# A nanobody against an actinomycete PIN domain: effects of interface swaps

## Starting design

The target is a PIN domain-containing protein from Actinomycetes, and the sequence shown may be one domain of it. PIN domains are best known as RNA-cutting folds. The binder is a nanobody, numbered sequentially along its chain. All structures and binding effects described here were computed, not measured.

Target sequence: MSGTWVLDSEALSLYLRGDRAMTARLAVASKRDVRVITSAATIVEADPQGAHTARLAWALSRLVVEPVTKETAKEAITRMKDSGRTGGHKYALDAIVAATARAAQPPVTVLTSDLDDLKPLCGKQVEVRQV

Starting design: QVQLVESGGGSVQAGGSLRLSCAASGYTSNILLIAWFRQAPGKGDERVAVILTSLGITNYADSVKGRFTISQDNAKNTVYLQMNSLKPEDTALYYCASLKKLPSGGAELNWGQGTQVTVSS

Structure prediction before any mutation:
Amino acid sequence: MSGTWVLDSEALSLYLRGDRAMTARLAVASKRDVRVITSAATIVEADPQGAHTARLAWALSRLVVEPVTKETAKEAITRMKDSGRTGGHKYALDAIVAATARAAQPPVTVLTSDLDDLKPLCGKQVEVRQV
Amino acid sequence: QVQLVESGGGSVQAGGSLRLSCAASGYTSNILLIAWFRQAPGKGDERVAVILTSLGITNYADSVKGRFTISQDNAKNTVYLQMNSLKPEDTALYYCASLKKLPSGGAELNWGQGTQVTVSS
């Protein structure tokens, strides 16, 4: 059964900028019927750094973008508390990524450059993979 | 489809301020975020500010942090860019973009036509 990949802000930034490895990785997801999602909050945090507007439109059209709902926000708060990550806004965006992943159709993998931050927030039910 | 109309551009001297407006109309439900971009002569597009409309979370390009503020008035479907301490390098065509979640599951990016900002020394 196909699953879900969730992009954090660093993975999304690579994709928006046209990083070849990330673009190839997402092409593999498409071939395998893997749903690739990101949070709208992740798009706010991501750095498109000079990407042409046509690239941005194309890249975003190929993703499922999830809103941040009250339920997502509540779960993000819970994840910060349960993992001991209560240092204010520092973890809020990662917690939103984790909450988004925990609500997605399993099996779920979060693509990130920072395993140490995401693994505790995501918990055991979500695979976290470095990109 | 979402239509975006920018206004508030013009000419100012360095150190001055302007407030840009981005009015959204049409099927505006499910707009997830609105961003301001600028295109300066001889340069590519730069996202200068973005707001997550549901929660008001914002982000800014380093070049404008502390000088520009994005805000919204949901009752008017309008997003603003307050630009203070303007510099000649802020001269650009400023335009807004919306990202809307479609019923099909995809996302749609829409662009406005833009409003010119010119900052003279």

The nanobody sat on a largely nonpolar surface formed by two target helices (around A40 to E45 and T53 to S61), a strand (V64 to E66) and nearby loops. In CDR1, binder L32 lay against target A40, V65 and P67, while L33 met I43. In CDR2, V50 and L52 covered V44, with L52 also reaching A40, A41 and V68; L55 touched V68, and the N59 side chain hydrogen-bonded to the backbone of V44. In CDR3, L99 and L109 sat on the second helix, and K101 and A107 reached V65. Framework residues closed the edge: F37 against L56, D45 and W111 against T53, and R47 hydrogen-bonded to the backbone of I43, V44 and A46. This design was the first current lead.

## L99I

The first variant changed one CDR3 residue. Binder L99 rested on target L60, and the swap to isoleucine kept the side chain nonpolar and the same size but changed its shape.

The swap was disfavored by the calculation, and the current lead stayed as it was. I99 held L60 and added I43, but neighboring L109 lost its contact with L60, and A107 shifted from V65 to L60. The altered shape probably disturbed the packing around it.

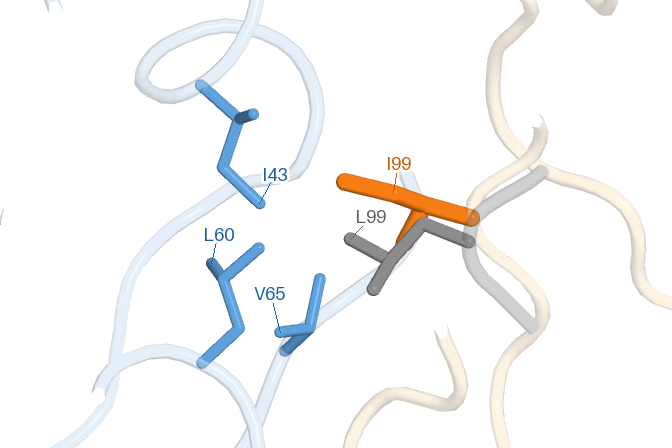
Close-up of L99I with target residues I43, L60 and V65; the old side chain is gray, the new one orange and the target blue. The close-ups each come from a single predicted structure, whose polar contacts are dashed; the text follows the consensus of the predictions, so the two can differ.

## L33I + S54R

This variant paired a CDR1 swap with one in CDR2. L33 packed against target I43; S54 made only slight contact with V68. Isoleucine is another nonpolar residue, whereas arginine is long and positively charged.

Predicted affinity fell by a wide margin, and neither swap was kept. I33 touched A40, I43 and V44, and R54 lay against P67, while L52 lost V68 and L109 lost L60. One plausible reason is that R54 brought a charge to a nonpolar patch without gaining an acidic partner, though the pair leaves each swap's share unknown.

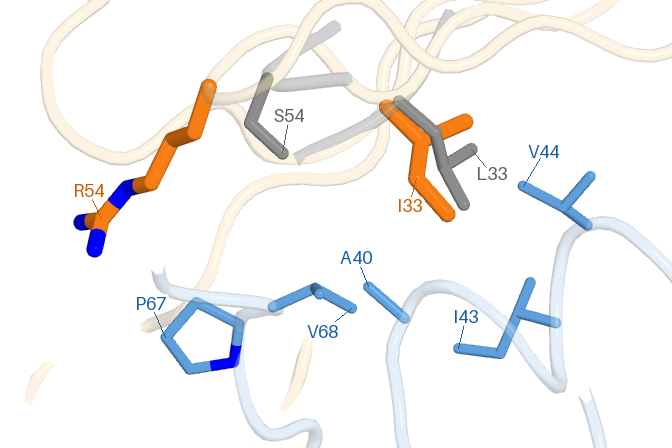
Close-up of L33I + S54R with target residues A40, I43, V44, P67 and V68.

## L52E + K101R

L52 was a broad nonpolar contact in CDR2, covering target A40, A41, V44 and V68. K101, in CDR3, packed on P67 and hydrogen-bonded through its side chain to the backbone of V65. The variant put an acid at the first position and exchanged one positive residue for another at the second.

Predicted binding was improved, and both swaps were carried into the new current lead. R101 kept the contacts of K101 and added a salt bridge to target E66, a likely benefit of matching opposite charges. E52 made only light contact with the target, so its contribution was not evident. Elsewhere, L33 gained A40, S54 gained a hydrogen bond to the backbone of V68, and A107 lost V65.

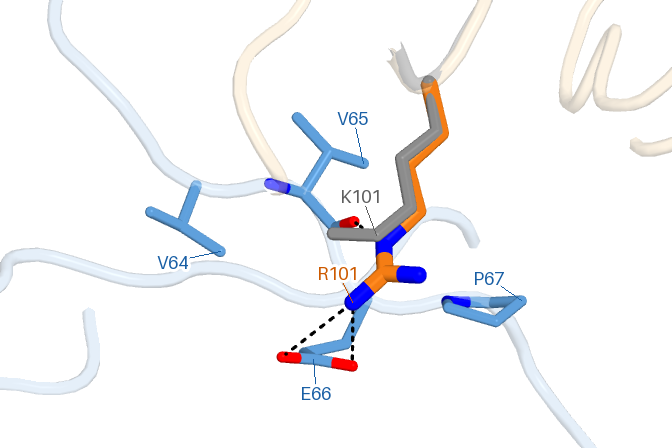
Close-up of K101R with target residues V64, V65, E66 and P67.

## L33V

In the current lead, binder L33 packed on target A40 and I43. The swap to valine trimmed this nonpolar side chain.

The shorter residue was favored by the calculation, and V33 joined the current lead. It kept both contacts, while E52 now packed on A40 and L99 on I43. The smaller side chain may simply fit better between the two chains.

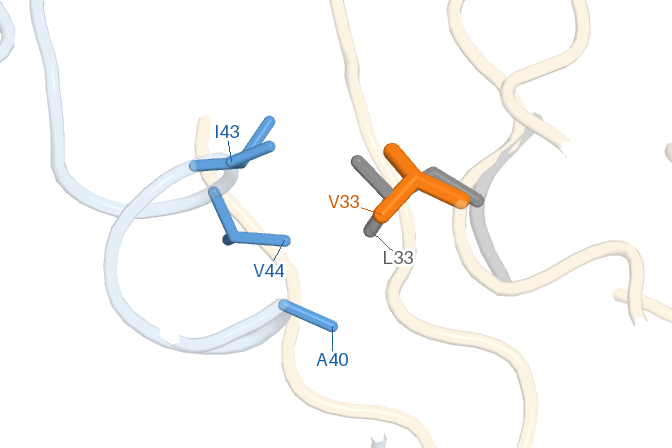
Close-up of L33V with target residues A40, I43 and V44.

## E52L

This variant restored leucine at position 52 within the current lead. E52 packed only on target A40, and the swap replaced its charge with a nonpolar side chain.

Predicted affinity fell, so E52 was retained. L52 packed on A40, A41 and V68, and V33 gained V44. The contacts therefore increased and do not explain the result.

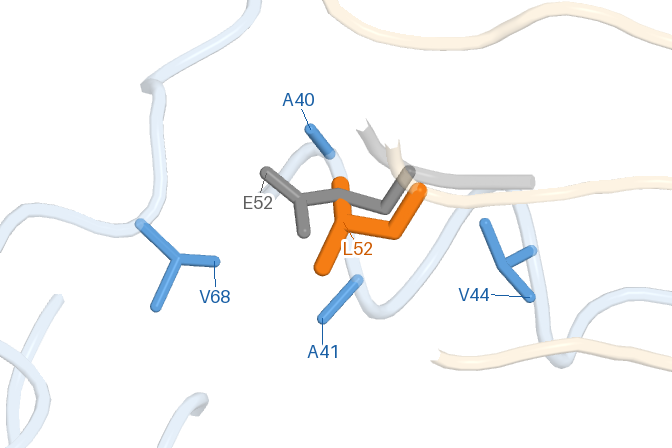
Close-up of E52L with target residues A40, A41, V44 and V68.

## G106T + A107G

These neighbors lie near the tip of CDR3. G106 made slight contact with target L63, and A107 lightly touched L60, S61, L63 and V65. The variant added a side chain at 106 and removed one at 107.

The pair was favored by the calculation and entered the current lead. T106 packed on S61 and L63, while the backbone of G107 hydrogen-bonded with the backbone of L60 and L63. Glycine's lack of a side chain probably allowed the closer backbone approach, but the two swaps were not separated.

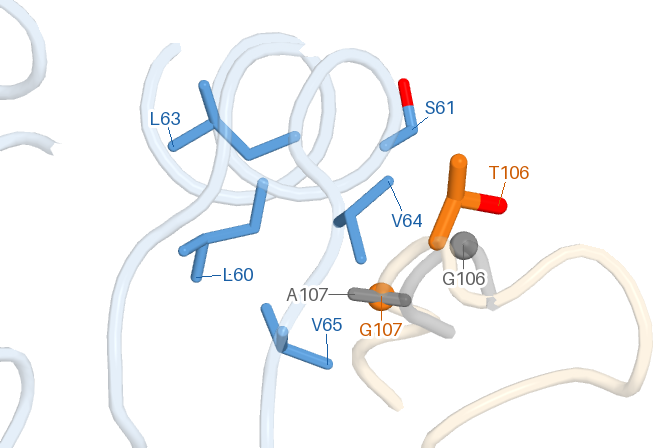
Close-up of G106T + A107G with target residues L60, S61, L63, V64 and V65.

## V33I + G107S

V33 packed on target A40 and I43, and G107 paired through its backbone with L60 and L63. The variant enlarged the nonpolar residue and gave position 107 a small polar side chain.

Predicted binding was reduced, and the current lead was unchanged. I33 kept its contacts, but S107 replaced the backbone pairing with a single side-chain hydrogen bond to the backbone of L63. G105 also lost its backbone hydrogen bond with V65, and T106 lost S61 and L63. Even a small side chain at 107 may crowd this close approach, although I33 could have contributed.

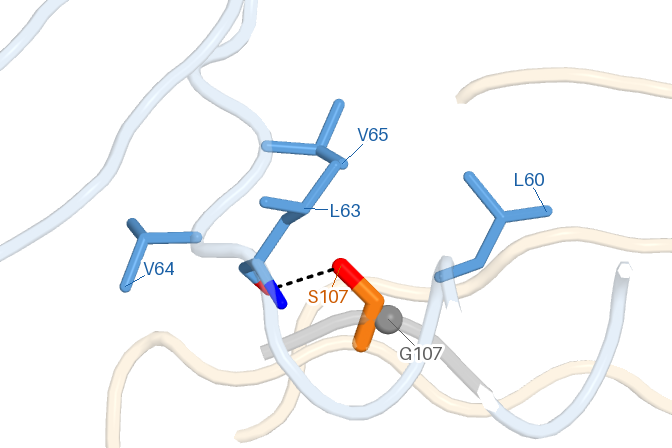
Close-up of G107S with target residues L60, L63, V64 and V65.

## N59R + G107N

In CDR2, N59 packed on target V44 and hydrogen-bonded to its backbone; G107 held its backbone bonds to L60 and L63. Arginine brought length and positive charge to 59, and asparagine a larger polar side chain to 107.

The calculation disfavored this combination, and neither swap was adopted. R59 formed a salt bridge with E45, and N107 reached the backbone of L60 and L63 through its side chain. Yet R101 and G105 lost their hydrogen bonds to V65, and L99 lost L60. The bulk at 107 may have displaced the rest of the loop, outweighing the new charge pair.

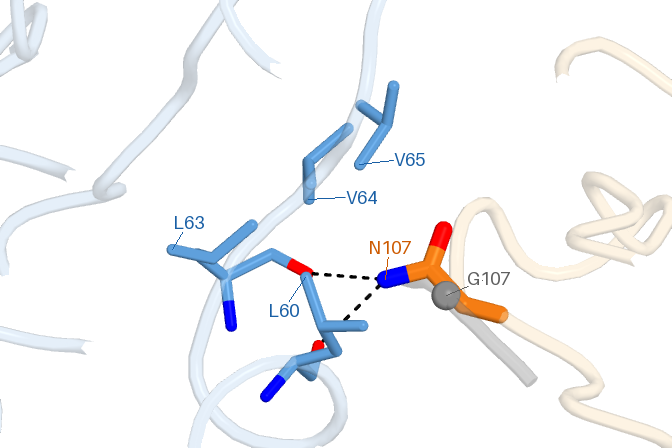
Close-up of G107N with target residues L60, L63, V64 and V65.

## V33L + R101L

V33 packed on target A40 and I43. R101 combined a salt bridge to E66, a hydrogen bond to the backbone of V65 and packing on V65 and P67. Both positions received leucine.

Predicted affinity dropped sharply, and the current lead stood. L101 still packed on V65 and P67 but lost both polar interactions; L33 kept only I43. L32 and E52 lost A40, and S54 lost its hydrogen bond to V68. Leucine's inability to pair with E66 is a likely part of the cause, though both swaps were present.

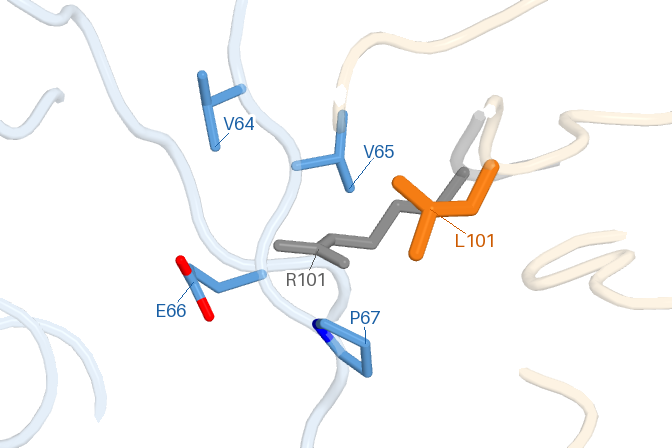
Close-up of R101L with target residues V64, V65, E66 and P67.

## R101Y + G105A

Here R101, with the same contacts to target V65, E66 and P67, became an aromatic residue. G105, whose backbone hydrogen-bonded with that of V65, gained a methyl group.

Predicted binding was greatly reduced, and neither swap was kept. Y101 packed only on P67, and A105 was left with a slight contact to V64. T106 gained R62 and a hydrogen bond to the backbone of S61, but L99 lost L60. Neutral tyrosine could not replace arginine's charge pairing, a probable but not isolated reason.

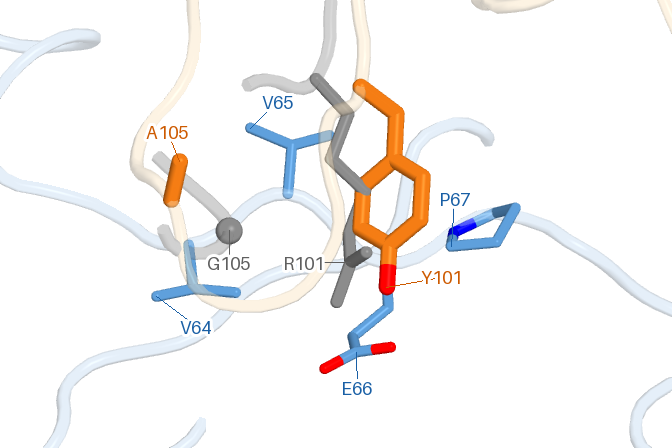
Close-up of R101Y + G105A with target residues V64, V65, E66 and P67.

## N59Y

This variant tested N59 alone. Its side chain packed on target V44 and hydrogen-bonded to that residue's backbone; tyrosine is larger and aromatic.

The swap was disfavored by the calculation, so N59 remained. Y59 still packed on V44 but lost the hydrogen bond, which probably accounts for at least part of the decline.

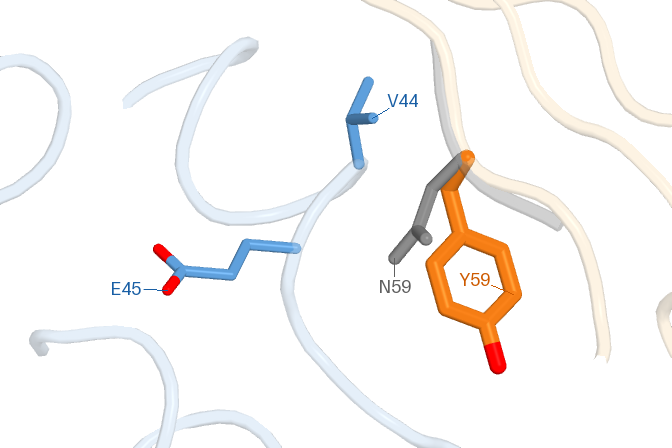
Close-up of N59Y with target residues V44 and E45.

## V50P + L55M

Two nonpolar CDR2 residues were changed together: V50, packed on target V44, and L55, packed on V68. Proline is more rigid, and methionine more flexible.

Predicted affinity was essentially unchanged, and the current lead was retained. P50 and M55 kept their partners. V33 exchanged I43 for V44, E52 gained V68, and I57 gained A41. Preserved nonpolar contact likely explains the tolerance.

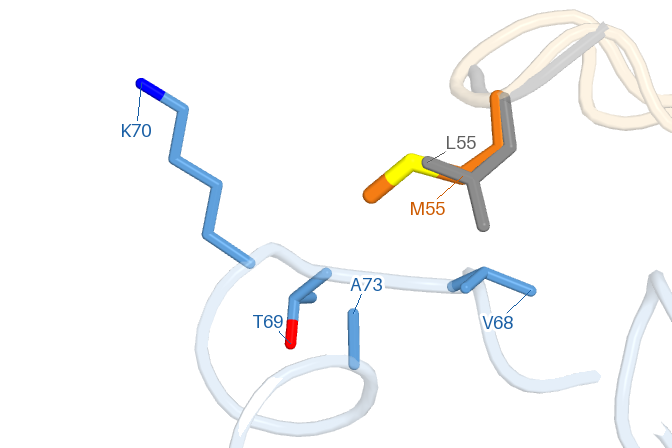
Close-up of L55M with target residues V68, T69, K70 and A73.

## E52Y + I57M

E52 packed on target A40, while I57 only grazed A41, V44 and L93. The variant introduced a bulky aromatic residue at 52 and a flexible nonpolar one at 57.

The calculation disfavored the pair strongly, and neither swap was carried forward. Neither new residue could be placed reliably against the target, so there are no contacts from which to explain the loss.

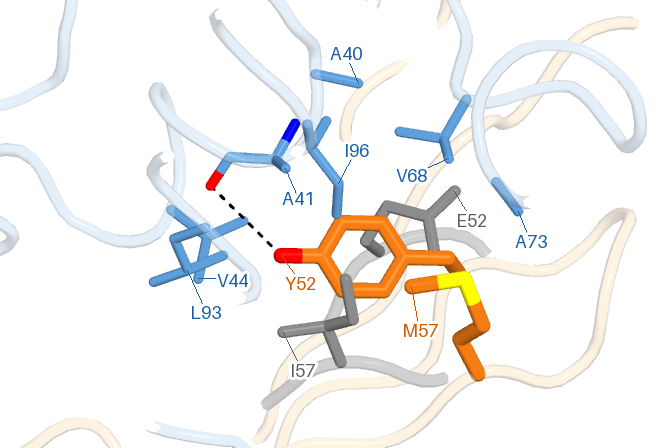
Close-up of E52Y + I57M with target residues A40, A41, V44, V68, A73, L93 and I96.

## L99I + R101K

L99 packed on target I43 and L60, and R101 held E66, V65 and P67. This variant kept a nonpolar residue at 99 and a positive charge at 101.

Predicted binding was about the same, and the current lead did not change. I99 kept both contacts. K101 kept the salt bridge and the hydrogen bond but lost its packing on V65 and P67; E52 gained V68, and D45 lost T53. Retaining the positive charge probably preserved much of the interaction.

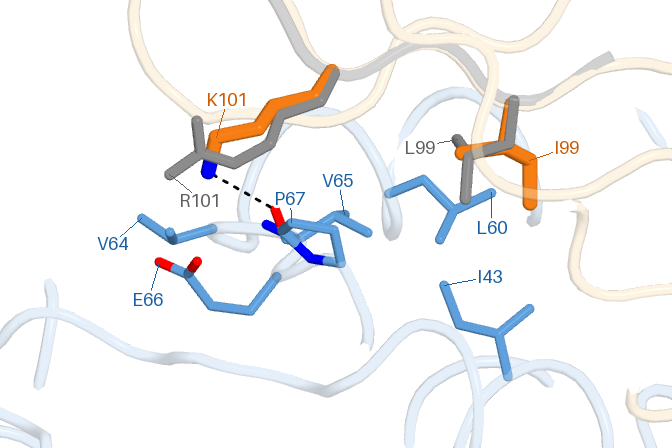
Close-up of L99I + R101K with target residues I43, L60, V64, V65, E66 and P67.

## T28I + E52L

T28, in CDR1, had no steady contact with the target; E52 packed on A40. Both were replaced by nonpolar residues.

No meaningful change in predicted affinity resulted, and the current lead was kept. I28 also lacked steady contact, while L52 packed on A40, A41 and V68, and V33 gained V44. The contacts do not show why leucine at 52 fared better here than alone.

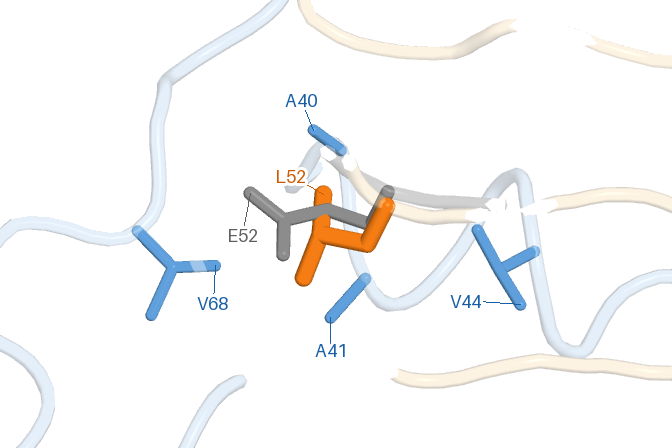
Close-up of E52L with target residues A40, A41, V44 and V68.

## Final design

The last current lead was the best design overall, combining L33V, L52E, K101R, G106T and A107G. Its predicted affinity was far above that of the starting design.

Final sequence: QVQLVESGGGSVQAGGSLRLSCAASGYTSNILVIAWFRQAPGKGDERVAVIETSLGITNYADSVKGRFTISQDNAKNTVYLQMNSLKPEDTALYYCASLKRLPSGTGELNWGQGTQVTVSS

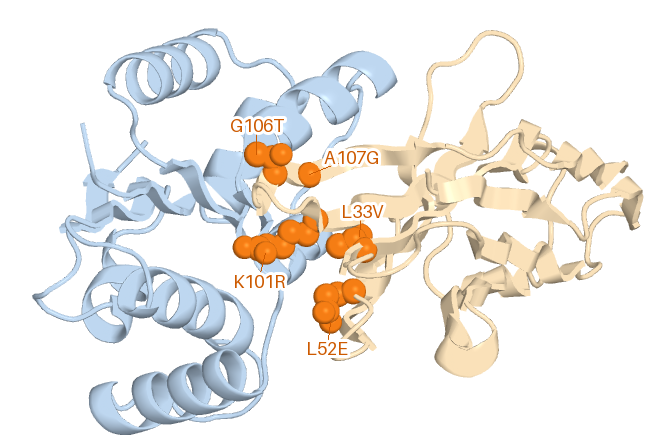
The whole final complex, with the target in pale blue, the binder in pale orange and the side chains that differ from the start as orange spheres.

## What this target wants from a binder

The predictions favor a nonpolar core with a few well-placed polar contacts. At binder position 33, facing target A40 and I43, compact valine was preferred to leucine; isoleucine appeared only in disfavored pairs. Leucine suited position 99, although isoleucine was tolerated alongside R101K.

Position 101 calls for a positive side chain that can reach E66 and the backbone of V65. Arginine served well, and lysine held level when paired with L99I. Leucine and tyrosine there accompanied large losses, each alongside another swap.

Near L60 to V65, the predictions favor the T106 and G107 pair, with G105 beside it. Side chains at 107 are best avoided, with some doubt because serine and asparagine were tested only in combinations. N59 is worth keeping for its hydrogen bond to V44: tyrosine alone was worse, and arginine did not help in its pair.

Position 52 is less settled. Glutamate outperformed leucine in the direct comparison but not when T28I was present, and tyrosine fared badly together with I57M. Positions 50 and 55 accepted other nonpolar residues together. An unpaired charge at 54 looks risky, though it too was tested only in a pair.